# Mutations in a minibinder against a DUF3786 domain-containing protein

The binder covered a surface of strands, flanking loops and an adjoining helical patch on a DUF3786 domain-containing protein from unclassified Candidatus Omnitrophota. This surface mixed aromatic and aliphatic side chains with acidic ones.

Target sequence: MGYEVALKKAWDTVQDAGIKQQYIKFLNDEYEIDYAEKNIISMSCNAPAKDFYKLLLLHYIANENKVLRLRRDEWISFKDMDGGEAYFPAFEKRAIGPILRKYGNNPAGIFERIKSFNAEKIGTGTAAISISAFPKIKVAVILWAKDDEFSADCNMLFNPEIKDILPTEDTAVLGGIIASLL

Starting binder sequence: SAKDEYLDGLEIILDAMKSKMTEKQYEKYKKEIDDAKADPNLSKSEAYQLIKTIKIELEKIRKEKAEEEQ

Here is the predicted structure of the unmutated complex.
Amino acid sequence: MGYEVALKKAWDTVQDAGIKQQYIKFLNDEYEIDYAEKNIISMSCNAPAKDFYKLLLLHYIANENKVLRLRRDEWISFKDMDGGEAYFPAFEKRAIGPILRKYGNNPAGIFERIKSFNAEKIGTGTAAISISAFPKIKVAVILWAKDDEFSADCNMLFNPEIKDILPTEDTAVLGGIIASLL
Amino acid sequence: SAKDEYLDGLEIILDAMKSKMTEKQYEKYKKEIDDAKADPNLSKSEAYQLIKTIKIELEKIRKEKAEEEQ
């Protein structure tokens, strides 16, 4: 899939807004933004970010200033995003399914991954974590164990402010990236 | 146990959407979850059906609140 048109639009938006931010934290990495070359470099790999990472990061920096502060202890589901109900089967396949395959029989296994993320446990009795994906975007992952009668289940939730920062398609991409890295 | 873990997870979801409901609604679901945790005679099948029912009702509340914000 070509990203050339979407990337050009994203760079134009950032430049038209006069944004000069040189670095952005995303998950367990920091990215340098090179406006002169229109490139985004992973500082952990010292290599260009993939196109879909670049697009996600550009959309974030273009819109994060619309959010002045984060609300505490509030979450929304993917279905709350614009068009989220219709897109939910795709989001499930991309983000939820892989997590269930990996952790459905042992949800506590996600806690081994906290040290690889800017993440913390939620609550005391269940396998649930909050990931600081970007400075203004948090993602919760809540897992229920499989047993004889209960199917394993997984919810992925987002802070409400994500609606003002990322399009719904980007939110699905973010969910998929997190699922692949857990 | 799986019953207790399921109910704990459901409680996290309930608490996360507290601002989308009245105090009465919140207290109702909180009590249902607490009673289910405390009931030694609640079968796995009964617990599963209760959890499904509460999830459906919470989804309705989420959807109603989203419509009000428009």
């Amino acid at each position: 899939m070509g990203y050339e048109v979407a990337l050009k639009k994203a760079w134009d938006t950032v430049q038209d807004a006069g944004i000069k931010q040189q670095y952005i934290k995303f998950l367990n990495d920091e990215y340098e933004i090179d406006y002169a070359e229109k490139n985004i470099i992973s500082m952990s790999c010292n290599a260009p970010a993939k196109d879909f990472y670049k697009l996600l990061l550009l959309h974030y920096i273009a819109n994060e200033n619309k959010v002045l502060r984060l609300r505490r202890d509030e979450w929304i589901s993917f279905k709350d995003m614009d068009g989220g109900e219709a897109y939910f089967p795709a989001f499930e396949k991309r983000a939820i399914g892989p997590i269930l395959r990996k952790y459905g029989n042992n949800p506590a296994g996600i806690f081994e991954r906290i040290k690889s993320f800017n993440a913390e446990k939620i609550g005391t009795g269940t396998a649930a974590i909050s990931i600081s994906a970007f400075p203004k975007i948090k993602v919760a992952v809540i897992l229920w164990a499989k047993d004889d009668e209960f199917s394993a289940d997984c919810n992925m939730l987002f802070n409400p402010e994500i609606k003002d920062i990322l399009p719904t398609e980007d939110t699905a991409v973010l969910g998929g990236i997190i699922a692949s890295l857990l | 146990s799986a019953k207790d873990e399921y109910l704990d997870g459901l409680e996290i979801i309930l608490d996360a959407m507290k601002s989308k409901m009245t105090e009465k609604q919140y207290e109702k679901y909180k009590k249902e979850i607490d009673d289910a945790k405390a009931d030694p005679n609640l079968s796995k099948s009964e617990a599963y059906q209760l959890i499904k029912t509460i999830k459906i009702e919470l989804e309705k509340i989420r959807k109603e609140k989203a419509e009000e914000e428009q």

The binder had 70 residues, and every higher-numbered residue named here belongs to the target. Binder helix 1 lay against target Trp75, Ile122, Ile142 and Trp144, while helix 3 ran from Phe150 past Asp153 to Asp80 and Glu85.

All structures and binding changes were computed, not measured, and reflect how a structure prediction model rated each variant's interface. Each candidate was made from, and compared with, the best design so far, called the incumbent.

## Glycine 9 to tryptophan and lysine 55 to tyrosine

The candidate carrying Trp9 and Tyr55 was predicted to bind far worse. Binder Gly9 had only grazed target Thr126, Ile142 and Trp144, while Lys55 had formed a salt bridge with Asp153. The variant could not be placed reliably, so crowding at position 9 and loss of the charge pair were only possible explanations. The starting design was retained.

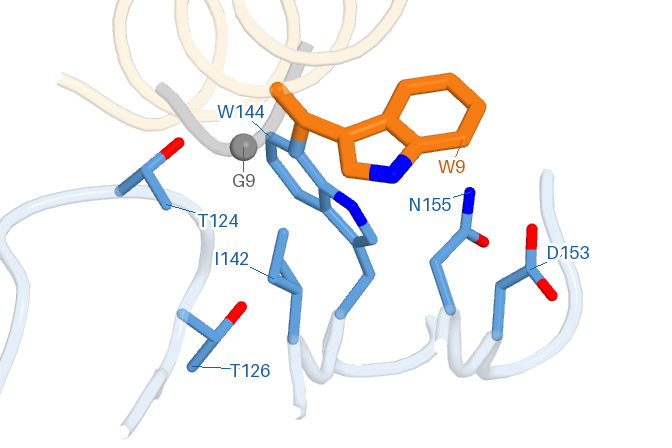
Glycine 9 to tryptophan near target Thr126, Ile142 and Trp144, with the old side chain gray, the new one orange and target residues blue. The close-ups each come from a single predicted structure, whose polar contacts are dashed; only those that persist from model to model count as bonds in the text.

## Serine 19 to lysine and alanine 66 to lysine

The calculation favored lysines at 19 and 66, and this candidate became the incumbent. At loop position 19, a hydrogen bond to target Glu74 gave way to packing against it. Ala66 had lacked a stable partner, whereas Lys66 lay against Asp80 and hydrogen-bonded to the backbone of Lys79 and Met81. Long, positive side chains plausibly suited these acidic surroundings, though neither mutation was tested alone.

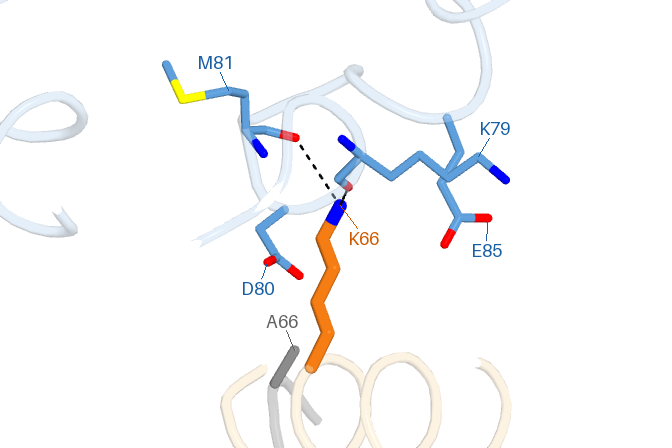
Alanine 66 to lysine beside target Lys79, Asp80, Met81 and Glu85.

## Isoleucine 13 to valine

Valine at 13 left predicted binding about the same, and the incumbent stood. In helix 1, Ile13 had touched target Ile142, Trp144 and Asn155, of which the shorter valine kept only Trp144. A smaller branched hydrophobic residue apparently sufficed.

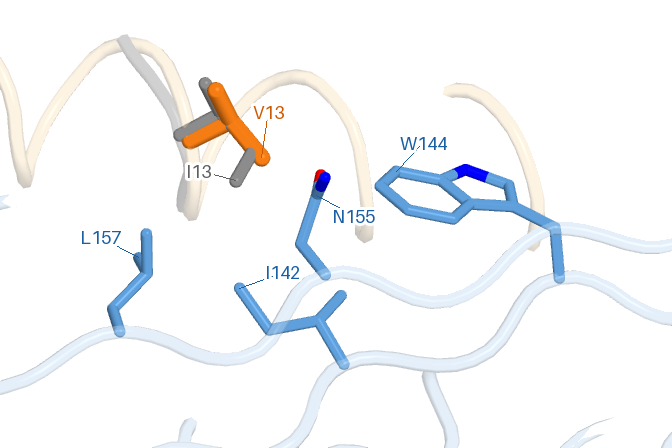
Isoleucine 13 to valine with target Ile142, Trp144, Asn155 and Leu157.

## Tyrosine 48 to arginine and isoleucine 51 to valine

With Arg48 and Val51 in helix 3, the design was predicted to bind better, and both were carried forward. Tyr48 had rested against target Phe150. Arginine kept that contact, reached Trp144 and hydrogen-bonded to the Ser151 backbone, while position 51 shifted from Phe150 to Trp144. Arginine can lie along aromatic rings while donating hydrogen bonds, which may have helped, but the mutations' effects were not separated.

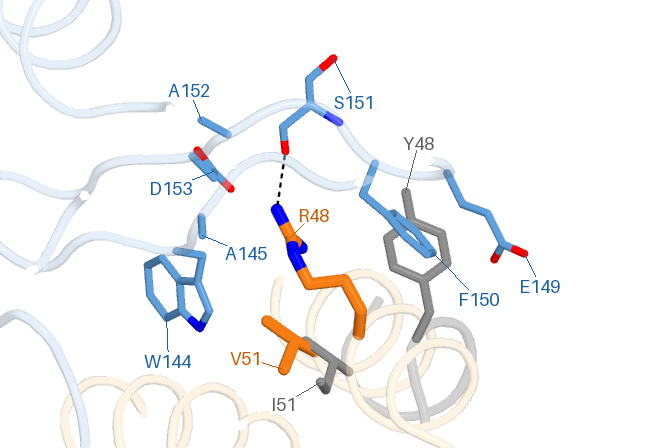
Tyrosine 48 to arginine and isoleucine 51 to valine near target Trp144, Phe150 and Ser151.

## Arginine 48 to serine and arginine 62 to asparagine

Replacing these arginines with Ser48 and Asn62 was strongly disfavored by the calculation. Ser48 still touched target Phe150 but lost Trp144 and the Ser151 backbone bond. Arg62 had formed salt bridges with Asp80 and Glu85, whereas Asn62 offered only a hydrogen bond to Asp80. Lost reach and charge probably mattered, at either or both positions.

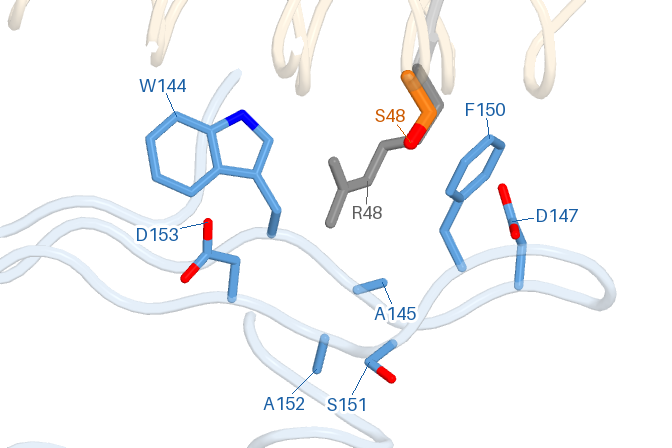
Arginine 48 to serine with target Trp144, Phe150 and Ser151.

## Glutamate 5 to phenylalanine and glutamine 49 to phenylalanine

Phenylalanines at 5 and 49 gave a candidate predicted to bind worse. Phe5 preserved the glutamate's contacts with target Gly125 and Thr126 and added Ala127, while Phe49 met Phe150 as glutamine had. These contacts did not explain the decline.

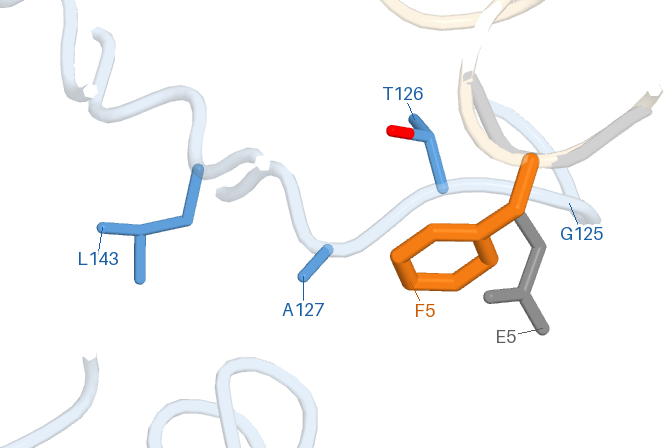
Glutamate 5 to phenylalanine beside target Gly125, Thr126 and Ala127.

## Lysine 19 to serine and arginine 48 to tyrosine

The calculation strongly disfavored restoring Ser19 and Tyr48. Position 19 traded a salt bridge with target Glu74 for a hydrogen bond, and Tyr48 kept Phe150 without engaging Trp144 or the Ser151 backbone. Binder Glu5, Ile13 and Ser45 also lost contacts, suggesting that the effect spread across both interface helices.

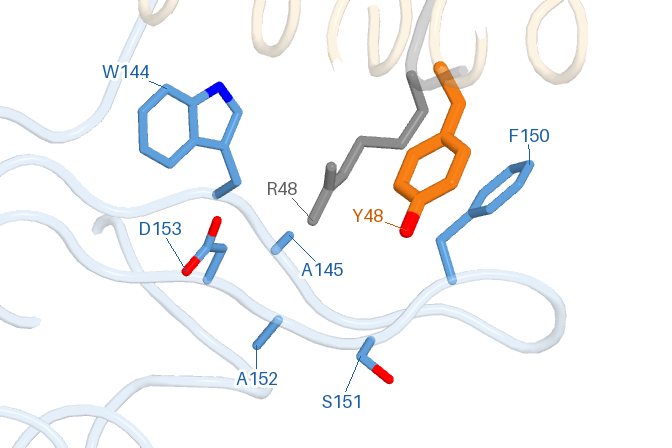
Arginine 48 to tyrosine near target Trp144, Phe150 and Ser151.

## Isoleucine 12 to serine and lysine 66 to alanine

Predicted binding was far worse with Ser12 and Ala66. Binder Ile12 had nestled against target Ile122 and Ile142, and Lys66 had bonded to the backbone of Lys79 and Met81. No dependable arrangement of the complex emerged. A small polar serine would be expected to cover the hydrophobic patch poorly, but removing the lysine could also have contributed.

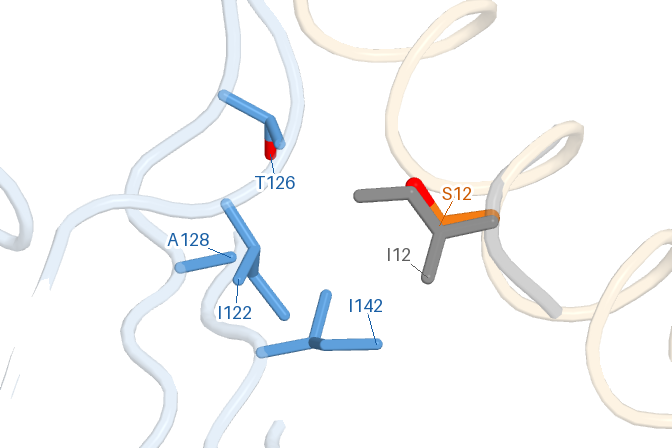
Isoleucine 12 to serine with target Ile122, Ala128 and Ile142.

## Tyrosine 6 to lysine and lysine 52 to isoleucine

The combination of Lys6 and Ile52 was heavily disfavored by the calculation. Binder Tyr6 had engaged target Trp144 through packing and a backbone hydrogen bond, and had also bonded to Asp147. Lys52 had merely brushed Phe150. The variant's placement was uncertain, leaving its contacts and the responsible mutation unresolved.

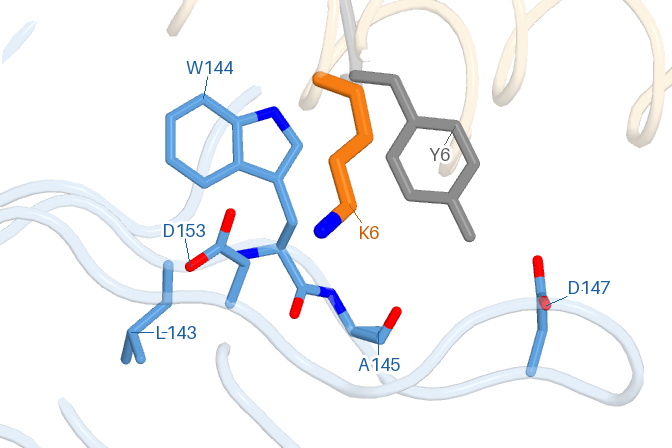
Tyrosine 6 to lysine, with the variant overlaid on the earlier design's pose, near target Trp144, Ala145 and Asp147.

## Lysine 19 to leucine and arginine 62 to lysine

A candidate with Leu19 and Lys62 was predicted to bind much worse. Leucine gave up the salt bridge to target Glu74 and scarcely reached that residue. Lys62 kept the Asp80 salt bridge and hydrogen-bonded to Ser77, but lost Glu85. Arginine's broad charged group may span neighboring carboxylates better than lysine's amine, although the loss at 19 could equally have been responsible.

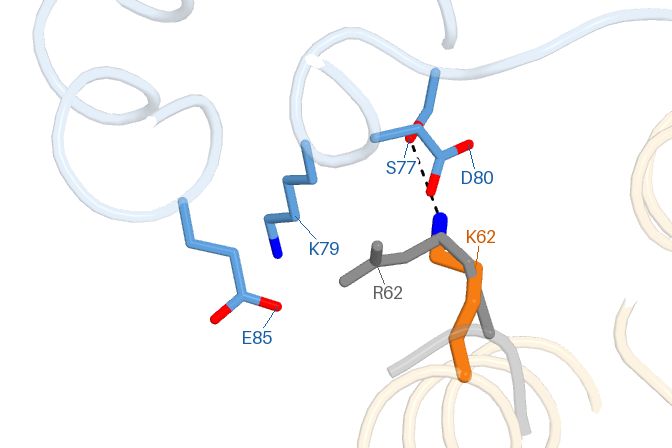
Arginine 62 to lysine among target Ser77, Lys79, Asp80 and Glu85.

## Lysine 44 to histidine

Histidine at 44 was disfavored by the calculation. Binder Lys44 had made marginal contact with target Asp147, and histidine had no persistent partner. Weaker attraction to the acidic loop was conceivable, but such sparse contacts offered no firm explanation.

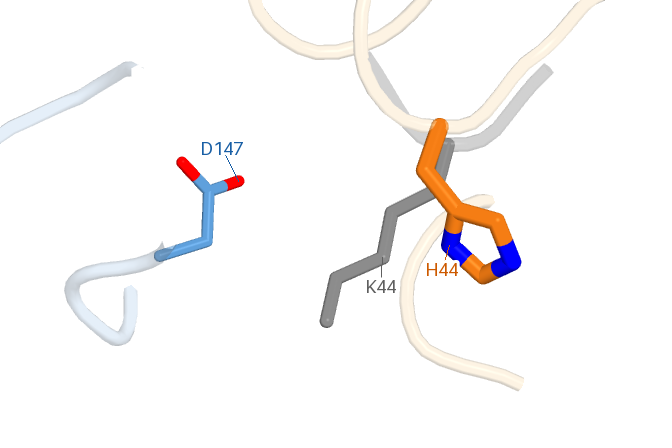
Lysine 44 to histidine near target Asp147.

## Glycine 9 to tyrosine and lysine 63 to arginine

Introducing Tyr9 and Arg63 made predicted binding far worse. Unlike glycine, Tyr9 packed extensively against the target around Ile142 and Trp144, hydrogen-bonding to Asp153 and Asn155. Arg63 turned a faint contact with Glu85 into a salt bridge. However, binder Glu5 and Tyr6 lost their backbone hydrogen bonds to Thr126 and Trp144, respectively. The bulky ring may have unseated helix 1, costing more than the new contacts supplied.

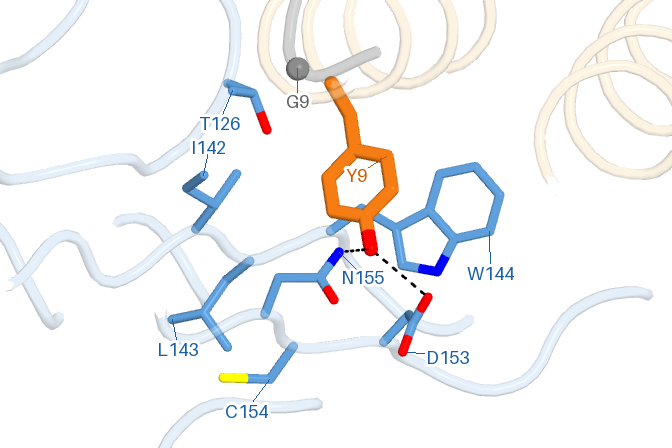
Glycine 9 to tyrosine with target Ile142, Trp144, Asp153 and Asn155.

## Arginine 48 to tyrosine and lysine 66 to glutamate

The calculation strongly disfavored Tyr48 paired with Glu66. Tyrosine again retained target Phe150 while losing Trp144 and the Ser151 backbone bond. Glu66 forfeited the lysine's hydrogen bonds and brought a negative charge close to Glu85. Repulsion may therefore have compounded the loss at 48.

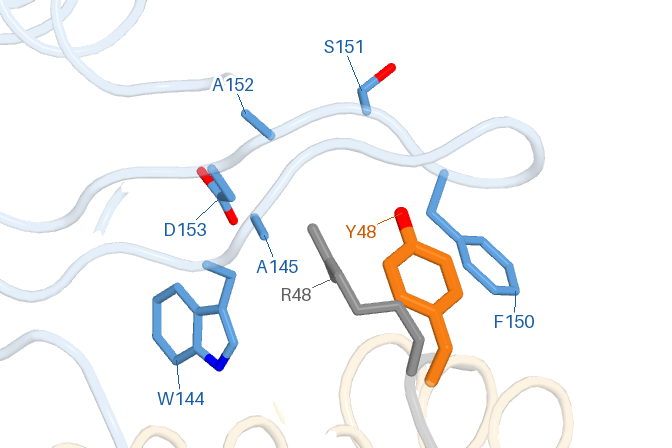
Arginine 48 to tyrosine beside target Trp144, Phe150 and Ser151.

## Tyrosine 6 to asparagine

The Asn6 candidate was predicted to bind better and became the incumbent. Asparagine preserved both the packing and the backbone hydrogen bond with target Trp144, while dropping the tyrosine's bond to Asp147. The aromatic ring thus appeared dispensable, although the contacts did not reveal why the smaller residue was preferred.

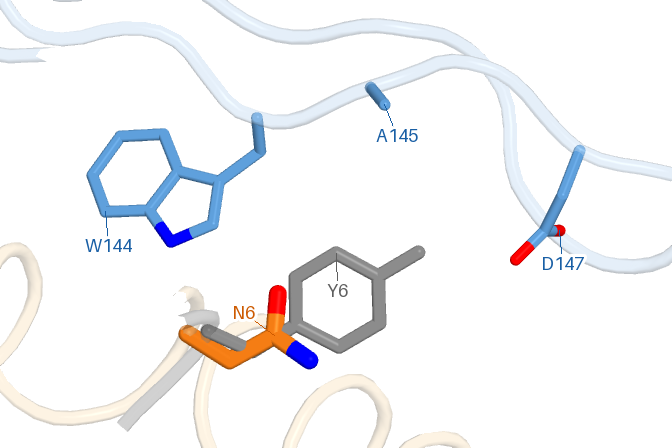
Tyrosine 6 to asparagine near target Trp144, Ala145 and Asp147.

## Lysine 19 to arginine and glutamate 59 to aspartate

The calculation was essentially indifferent to Arg19 with Asp59, and neither was adopted. Arg19 maintained the salt bridge to target Glu74. Asp59, like the glutamate before it, paired with Lys79 while lying near the like-charged Glu85. Conserving the charges and their partners was consistent with the unchanged result.

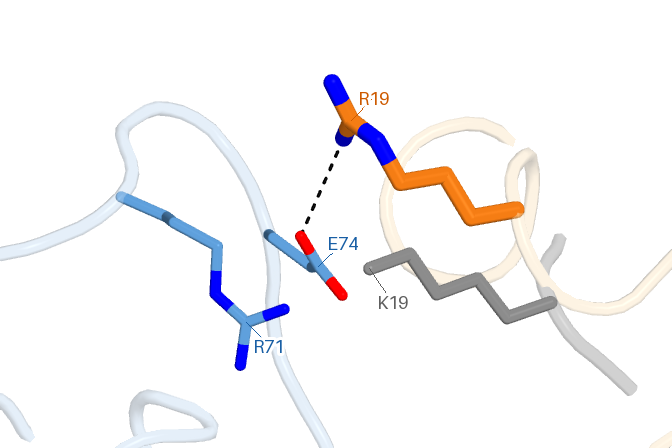
Lysine 19 to arginine with target Arg71 and Glu74.

## Arginine 48 to tryptophan

With tryptophan at 48, the design was predicted to bind far worse. The indole lay against target Trp144, Phe150 and Asp153, but arginine's hydrogen bond to the Ser151 backbone was gone. This mutation isolated position 48, and serine and tyrosine had lacked the same bond. Packing apparently could not replace arginine's hydrogen bonding, its charge, or both.

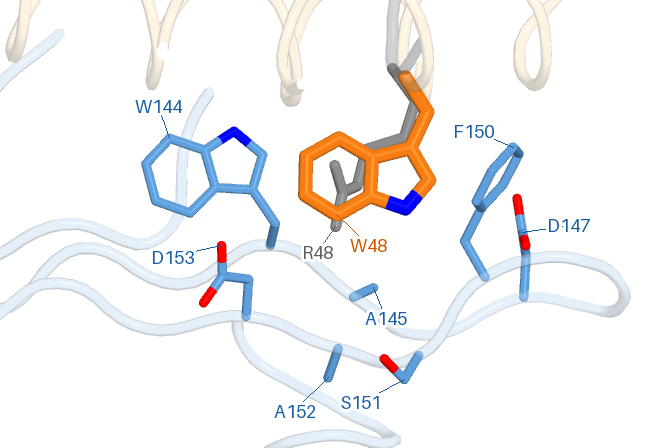
Arginine 48 to tryptophan among target Trp144, Phe150, Ser151 and Asp153.

## Serine 45 to threonine and lysine 55 to arginine

Together, Thr45 and Arg55 were disfavored by the calculation, so the incumbent remained. Position 45 exchanged a hydrogen bond to target Glu149 for packing against Glu149 and Phe150. Arg55 kept the Asp153 salt bridge and touched Trp144, but lost the lysine's bond to Asn155. Either exchange of a polar interaction for bulk might have accounted for the decline.

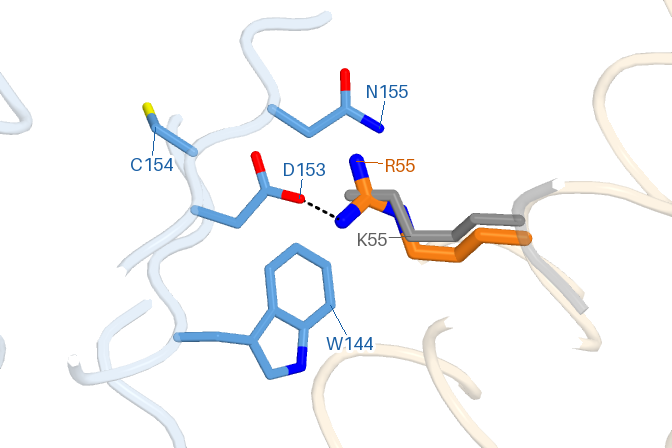
Lysine 55 to arginine near target Trp144, Asp153 and Asn155.

## The resulting design

The best design overall combined tyrosine 6 to asparagine, serine 19 to lysine, tyrosine 48 to arginine, isoleucine 51 to valine and alanine 66 to lysine. It was predicted to bind far better than the starting design, with a confidently modelled interface.

Final binder sequence: SAKDENLDGLEIILDAMKKKMTEKQYEKYKKEIDDAKADPNLSKSEARQLVKTIKIELEKIRKEKKEEEQ

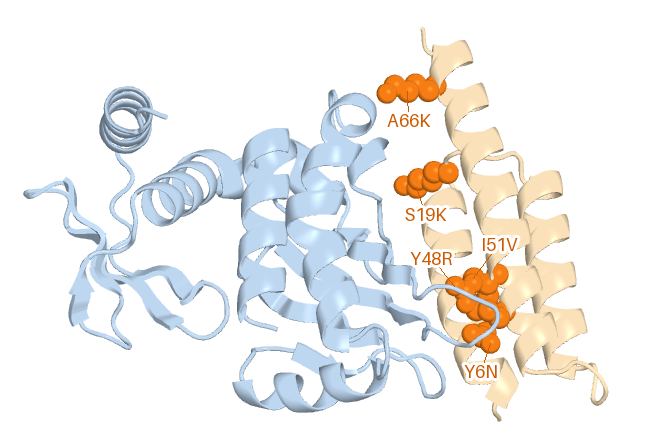
The whole final complex, with the target pale blue, the binder pale orange and side chains that differ from the start shown as orange spheres.

## What the predictions favored on this target

Along helix 1, the predictions favored a close fit, with backbone hydrogen bonds to target Thr126 and Trp144. Hydrophobic binder residues covered the neighboring surface: Ile12 against Ile122 and Ile142, isoleucine or valine at 13 against Trp144, and Ala16 against Trp75. Asparagine was preferred to tyrosine at 6. Glycine appeared to suit position 9, although its aromatic replacements were tested only alongside other mutations.

On helix 3, the clearest preference was for Arg48, which lay against target Trp144 and Phe150 while bonding to the Ser151 backbone. Nearby, Val51 touched Trp144 and Ser45 hydrogen-bonded to Glu149. Elsewhere, favored designs set positive binder residues against target acids: lysine or arginine at 19 with Glu74, Lys55 with Asp153, and Lys20 and Arg62 with Asp80. Lysine was also preferred to histidine at 44. Lys66 arrived in a favored pair but was not among the final design's steady contacts, leaving its contribution less certain.

The predictions argued most directly against replacing Arg48. With the caution due to paired mutations, they also discouraged bulky rings at 9, a small polar residue at 12, phenylalanines at 5 and 49, neutral residues at 19, replacements for Arg62 and an acid at 66. Added packing was generally not favored when it came at the expense of hydrogen bonds or complementary charge.